Side-chain preferences of a nanobody against Acinetobacter TusB/DsrH

The starting design is a nanobody that sits against the C-terminal strand and a neighbouring helix of its target, the sulfur relay protein TusB/DsrH from Acinetobacter. All structures and outcomes described here are computed, so they are plausible predictions that no measurement has confirmed.

Target sequence: MSNSTLFLIQGDYSKAASLLTQLQQMATPQDQIVLMAESILLYAEPALESYTLYILKADTDVLPEVKSLPLNIIDYSEFSNLLLQHTRCISLK

Starting nanobody: QLQLVESGGGLVQAGGSMRLSCAASRNIDNYAVGWHRQAPGKQRELVAKILAEYGVYADSVKGRFTISRDNTKNTVYLQMNSLKVEDTAVYYCAADGASDRGTYWGQGTQVTVSS

Here is the predicted structure of the unmutated complex.
């Protein structure tokens, strides 16, 4: 069981500034982030630079170039394990 | 303060179905909610967890149990189908209620599956 928090970022790209502000207020350096759907467009944001980022394989069709980057692309089985391994899980939207 | 109240437990025949409810005293839409169970003489174990629309399950209940939520009622449900005697336990609802606090637990509801 992990002591870090797992954050799901699920908002529209239009909410990017608000979502990143909320994340920075709540997160610590050990916390891990899953970018969902349109939020994968945030992958290169400076505010996210210090965190471990995960992106669902199913969402990579939105931005195929993430497949060639040093990012953690995961399937739903791996995502399920992240949810089970983290005691604290928070969805930001 | 977050309060969680479980309901829906009782006696059911093996092979039957039962639905548990976990009502929260305030909005918990952004936080994970889990169902745990504790059988006599055993450690409490996670059965299912839901965050947003994503439900995940322990291997022992996959395909038989479904977790869901109704955010308009601040309520999380556990639908239990194809019940087995080994599912007999006290079932507890759990949630993180604040960013710097531990887990909030309900008082539990007894589920007894008879053969």
């Amino acid at each position: 069981m992990s002591n870090s928090t797992l954050f799901l970022i699920q908002g529209d790209y239009s909410k990017a500034a608000s979502l990143l502000t909320q994340l920075q207020q709540m997160a610590t350096p050990q916390d891990q982030i899953v970018l969902m759907a349109e939020s994968i467009l945030l992958y290169a944001e400076p505010a996210l630079e210090s965190y471990t980022l995960y992106i669902l394989k199913a969402d990579t069709d939105v931005l195929p170039e993430v497949k060639s980057l040093p990012l953690n692309i995961i399937d739903y089985s791996e995502f399920s394990n992240l949810l089970l391994q983290h005691t604290r899980c928070i969805s930001l939207k | 303060q977050l309060q969680l109240v479980e309901s829906g437990g009782g006696l059911v025949q093996a092979g039957g179905s039962m639905r548990l409810s976990c009502a929260a005293s305030r909005n918990i839409d952004n936080y994970a909610v889990g169902w745990h169970r504790q059988a006599p003489g055993k450690q409490r174990e996670l059965v299912a967890k839901i965050l947003a629309e994503y439900g995940v399950y322990a291997d022992s209940v996959k395909g038989r149990f479904t977790i869901s939520r109704d955010n308009t009622k601040n309520t999380v449900y556990l639908q239990m189908n194809s019940l087995k005697v080994e599912d007999t336990a006290v079932y507890y609802c759990a949630a993180d209620g604040a960013s710097d606090r531990g887990t909030y637990w309900g008082q539990g509801t007894q589920v007894t599956v008879s053969s």

Numbering is sequential along each chain and follows no antibody scheme. In CDR1, Asn30 and Ala32 pair backbone to backbone with target Ser91 and Cys89, while Tyr31 rests on target Ile90. In CDR2, Lys49 hydrogen bonds to the target backbone and Glu53 to target Gln10, and Leu51, Tyr54 and Val56 cover a largely hydrophobic surface. In CDR3, Asp96 lies against target Arg88. Each trial makes one swap in the incumbent, the best design so far, and is judged against it.

Trial 1. Binder Lys49, which hydrogen bonds to the backbone of target Leu83 and His86, is swapped to Gln. Computed binding goes down sharply, and the variant cannot be placed reliably on the target. A long, positively charged side chain probably suits the carbonyls at the end of this helix better than a shorter, neutral one.

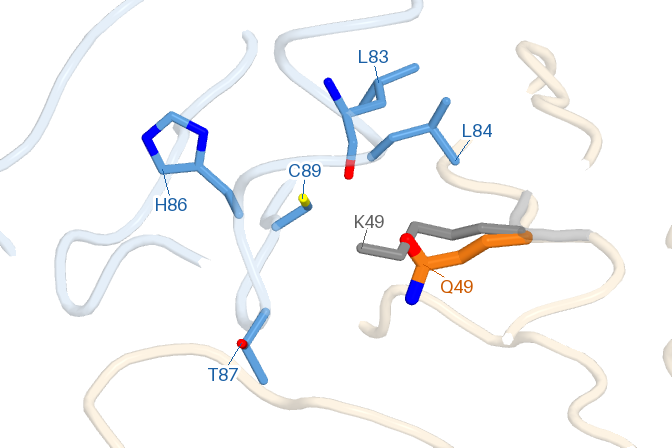
Lys49 (gray) to Gln (orange), with the variant laid onto the earlier pose and target Leu83, Leu84, His86, Thr87 and Cys89 in blue. Throughout, dashed lines are the polar contacts of just the one model drawn; the description keeps to bonds found in a majority of the models.

Trial 2. The swap is Asn30 to Asp in CDR1, where both the backbone and the side chain bond to the backbone of target Ser91. Predicted binding is greatly reduced, and no dependable pose emerges. Aspartate lacks the amide's hydrogen bond donor, which may matter in a design that uses this side-chain bond.

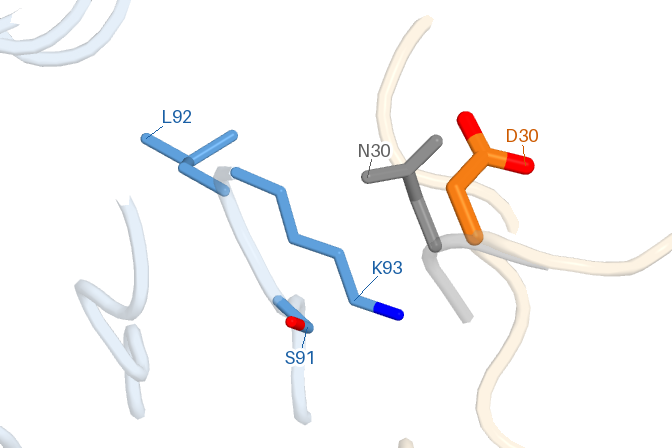
Asn30 to Asp, beside target Ser91, Leu92 and Lys93.

Trial 3. Tyr54 to Lys alters a CDR2 residue that nestles against target Leu8, Met36 and Phe79. The variant underperforms badly in silico, and its position on the target is uncertain. A likely cause is that a charged, flexible chain replaces a ring in a hydrophobic patch.

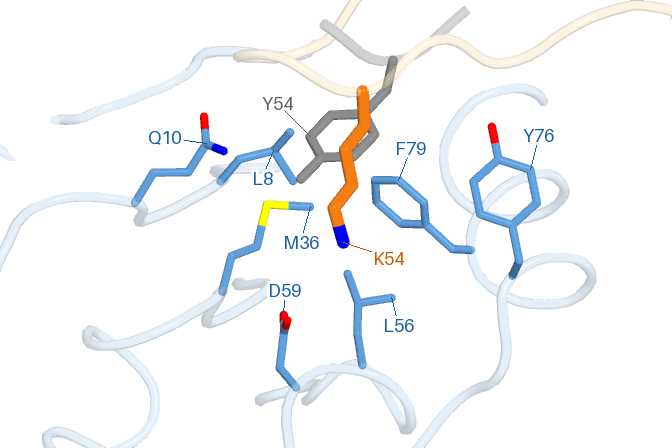
Tyr54 to Lys, among target Leu8, Gln10, Met36, Leu56, Asp59, Tyr76 and Phe79.

Trial 4. Binder Tyr54 to Met presents the same patch with a nonpolar side chain. Computed binding falls steeply, again without a reliable pose. Taken with the lysine result, this suggests that hydrophobicity alone is insufficient and that the patch prefers the breadth and rigidity of the ring.

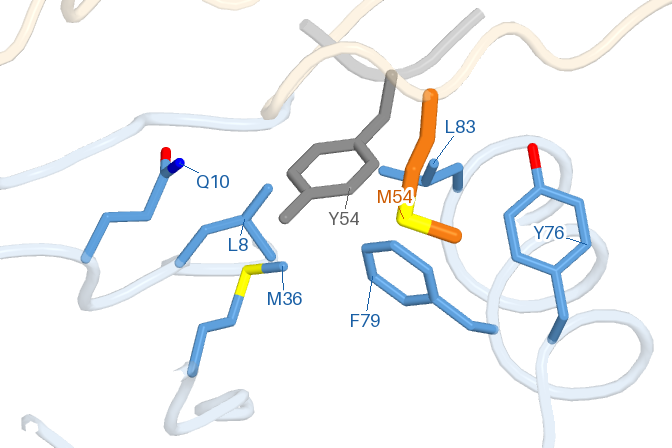
Tyr54 to Met, among target Leu8, Gln10, Met36, Tyr76, Phe79 and Leu83.

Trial 5. Ser99 to Tyr enlarges a CDR3 residue that has no lasting contact with the target. Predicted binding is essentially unchanged, and the starting design remains the incumbent. The ring reaches target Met26, binder Ala98 gains a backbone hydrogen bond to target Arg88, and binder Arg101 settles against that arginine. Repulsion between the like charges may offset the added contact.

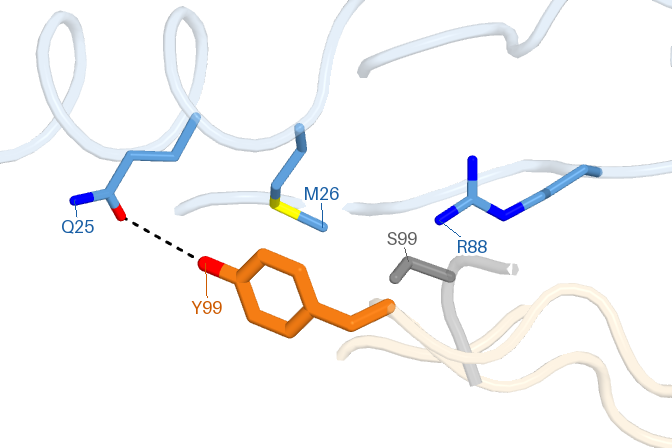
Ser99 to Tyr, near target Gln25, Met26 and Arg88.

Trial 6. Ala32 to Gly removes a methyl group from the CDR1 residue that pairs with the backbone of target Cys89. Computed binding goes up, and the variant becomes the incumbent. The pairing persists, binder Lys49 now lies against target Cys89, and the backbone of binder Gly97 bonds to target Arg88, although binder Tyr31 eases off target Ile90. Glycine may let the binder settle more comfortably along the strand.

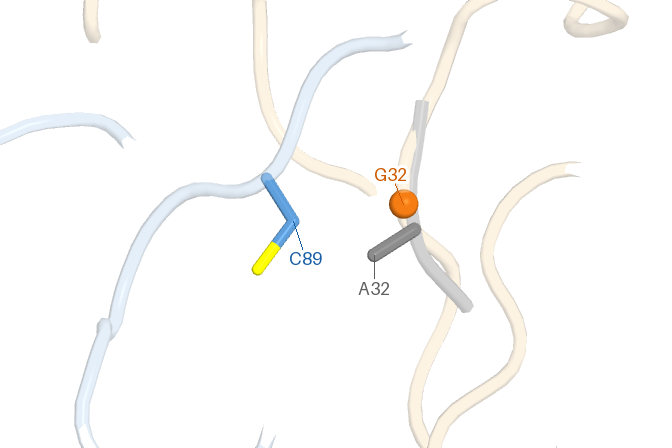
Ala32 to Gly, opposite target Cys89.

Trial 7. Arg101 to Asp reverses a charge in CDR3. In the incumbent, this arginine forms a salt bridge with target Asp31, bonds to target Thr5 and the Met26 backbone, and lies against target Arg88. Predicted binding is reduced, so arginine stays. The aspartate holds no persistent contact, suggesting that the lost polar interactions outweigh any relief from repulsion by Arg88.

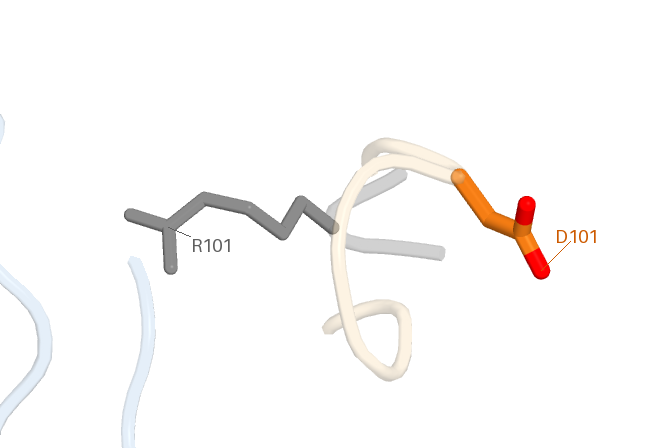
Arg101 to Asp, with the old binder laid onto the new pose and no target residue close enough to draw.

Trial 8. Val56 to Ala shortens a CDR2 side chain resting on Ser80, Leu83 and Leu84 of the target helix. The variant outperforms the incumbent in silico and replaces it. Alanine keeps the same partners, while binder Lys49 trades its bond to the backbone of target Leu83 for one to Thr87. The smaller group plausibly fits the helix face more easily than branched valine.

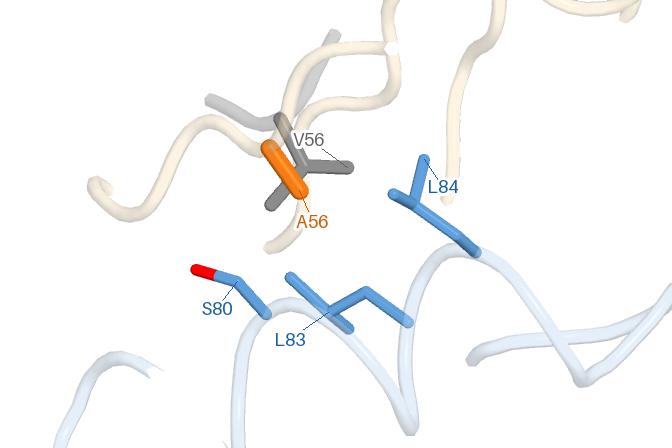
Val56 to Ala, against target Ser80, Leu83 and Leu84.

Trial 9. Binder Tyr31, which by now only grazes target Cys89 and Ile90, is swapped to Asn. Predicted binding is improved, and the swap is carried forward. Asparagine touches those residues just as lightly. Elsewhere, the backbone of binder Asp100 bonds to target Arg88, binder Lys49 loses its bonds to target His86 and Thr87, and binder Ala98 leaves target Ile90. These mixed changes do not clearly explain the gain.

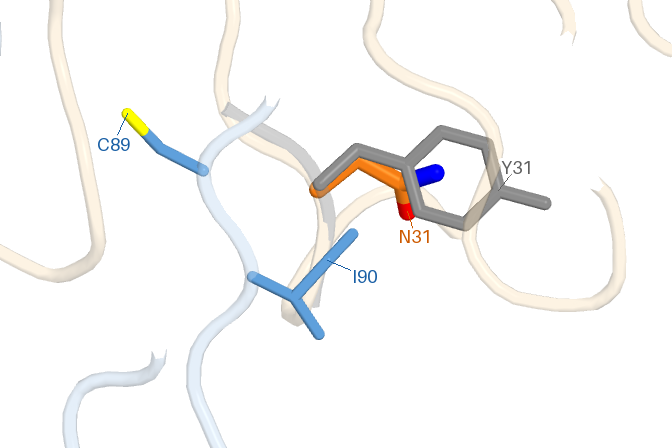
Tyr31 to Asn, beside target Cys89 and Ile90.

Trial 10. Asp29 to Ala removes a CDR1 charge that sits at the fringe of target Ser91 and Lys93. Computed binding holds about level, and the incumbent stands. Alanine retains only a faint contact with Ser91, so any attraction between the aspartate and Lys93 seems to count for little.

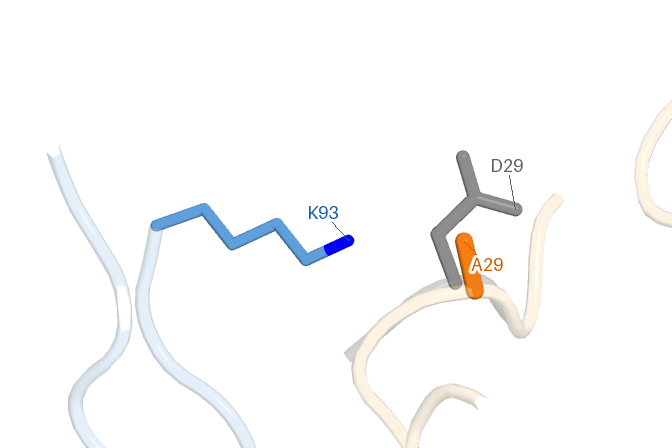
Asp29 to Ala, near target Lys93.

Trial 11. Binder Asn30 to Asp is tried on the present incumbent, where the asparagine pairs with the backbone of target Ser91 and leans on that residue. Predicted binding is about the same, and the swap is not kept. Aspartate preserves the pairing but loses the packing. The contrast with trial 2 may arise because this incumbent has no side-chain hydrogen bond there to lose, or because the intervening swaps make the interface more tolerant.

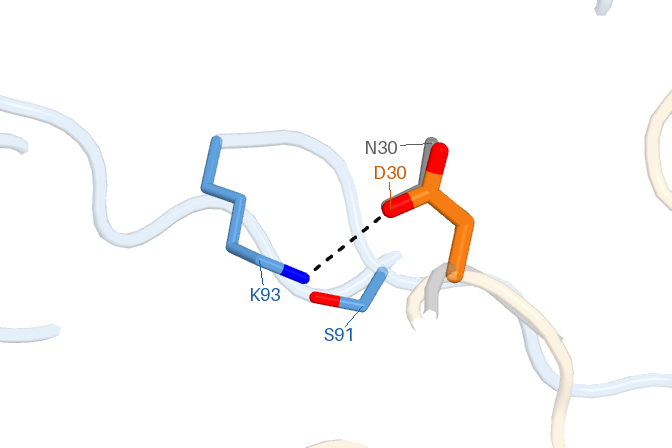
Asn30 to Asp, beside target Ser91 and Lys93.

Trial 12. Ala98 to Val adds bulk to a CDR3 residue whose backbone bonds to target Arg88. The variant roughly ties in silico, leaving the incumbent in place. Valine keeps that bond and meets target Ile90, and binder Asn30 regains its side-chain bond to target Ser91. The added contacts bring no evident benefit.

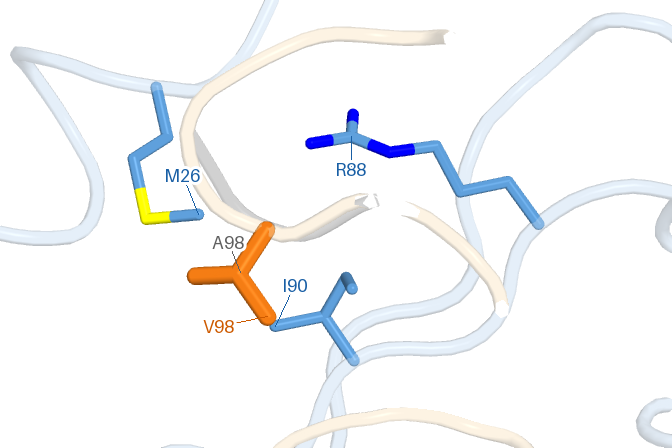
Ala98 to Val, near target Met26, Arg88 and Ile90.

Trial 13. Leu51 to Gly removes a CDR2 side chain lodged among target Leu8, Leu83, Cys89, Ile90 and Ser91. Computed binding goes down. Glycine only brushes Leu8, Leu83 and Cys89, while binder Lys49 and Tyr54 lose their packing against target Cys89 and Leu8, respectively. Leucine probably fills the space between strand and helix and supports its neighbours.

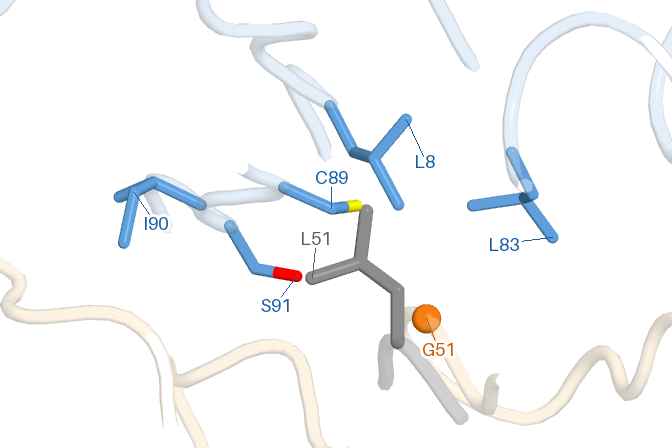
Leu51 to Gly, among target Leu8, Leu83, Cys89, Ile90 and Ser91.

Trial 14. Gly97 to Ser changes a CDR3 residue that bonds through its backbone to target Arg88. Predicted binding shows no clear change, so glycine is retained. The backbone bonds from binder positions 97, 98 and 100 to Arg88 disappear. Instead, binder Arg101 makes such a bond and contacts target Thr28, and binder Ala98 meets target Ile90. The loop appears to have an alternative arrangement of similar worth.

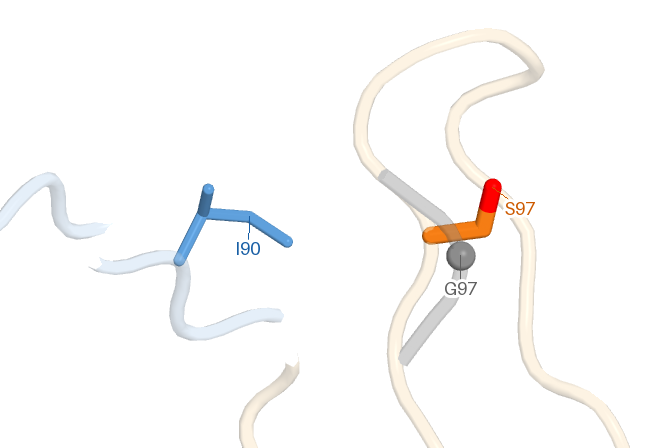
Gly97 to Ser, near target Ile90.

Trial 15. Tyr57 to Val replaces a CDR2 ring in marginal contact with target Leu84. The variant performs on a par with the incumbent in silico and is not adopted. Valine is equally peripheral, which probably explains the tolerance. Binder Lys49 gains packing with target Leu83, while binder Asn30 loses its packing with target Ser91.

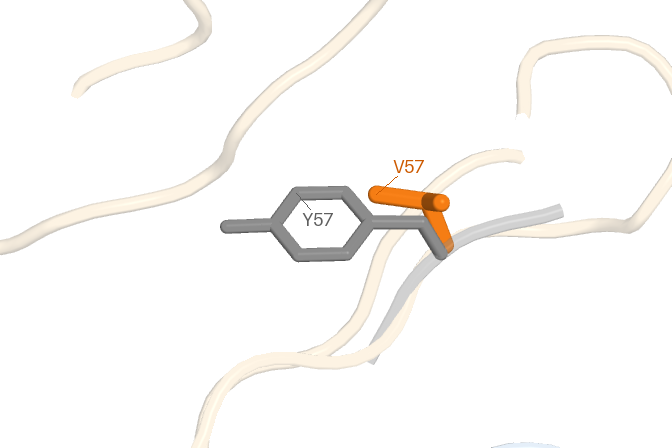
Tyr57 to Val, with no target residue near enough to be shown.

Trial 16. Binder Gly32 to Asp places a carboxylate where CDR1 pairs with the backbone of target Cys89. Predicted binding is greatly reduced. The pairing survives, and the aspartate touches Cys89 and bonds to its backbone. However, binder Lys49 shifts from Cys89 to target Leu83 and His86, and binder Asp96 and Asp100 lose their bonds to target Cys89 and Arg88, respectively. Since glycine also beats alanine here, crowding is a likely cause, perhaps compounded by burial of a charge.

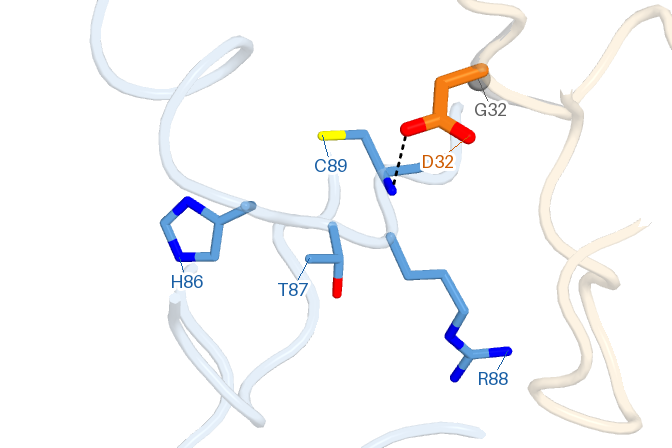
Gly32 to Asp, beside target His86, Thr87, Arg88 and Cys89.

The best design of the series is the incumbent from trial 9, which carries Tyr31 to Asn, Ala32 to Gly and Val56 to Ala. It far outperforms the starting design in silico, and its interface is modelled with confidence.

Final nanobody: QLQLVESGGGLVQAGGSMRLSCAASRNIDNNGVGWHRQAPGKQRELVAKILAEYGAYADSVKGRFTISRDNTKNTVYLQMNSLKVEDTAVYYCAADGASDRGTYWGQGTQVTVSS

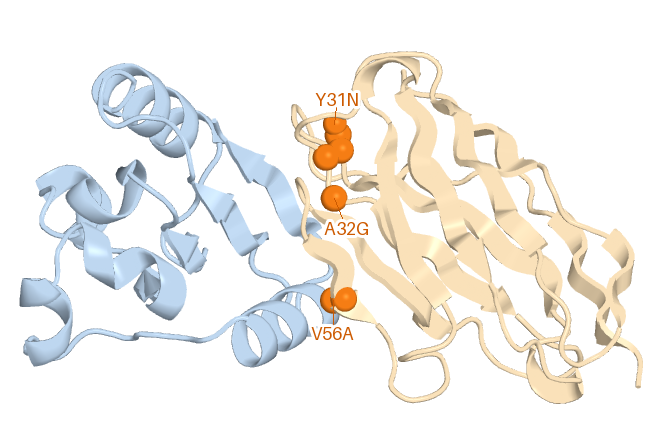
The final complex, with the target in pale blue, the binder in pale orange and the side chains that differ from the start as orange spheres.

The predictions favor a binder that pairs with the target's C-terminal strand and covers the hydrophobic surface beside it. Binder positions 30 and 32 supply the backbone pairing with target Ser91 and Cys89. Glycine is preferred at 32, and asparagine is the safer choice at 30, where the cost of aspartate depends on the rest of the design. The hydrophobic surface calls for the aliphatic bulk of Leu51, the aromatic ring of Tyr54 against target Leu8, Met36, Tyr76 and Phe79, and a small residue such as alanine at 56, facing the helix. Framework Leu46 adds contact with target Leu84.

Around this core, the predictions favor lysine over glutamine at binder position 49 and asparagine over tyrosine at 31. CDR3 engages target Arg88 largely through its backbone, with Asp96 and Arg101 lying alongside. The swaps tried at binder positions 29, 57, 97, 98 and 99 make little computed difference, even where they add contacts. The changes to avoid are aspartate at 32 or 101, glutamine at 49, loss of the side chain at 51, and a flexible chain in place of the ring at 54.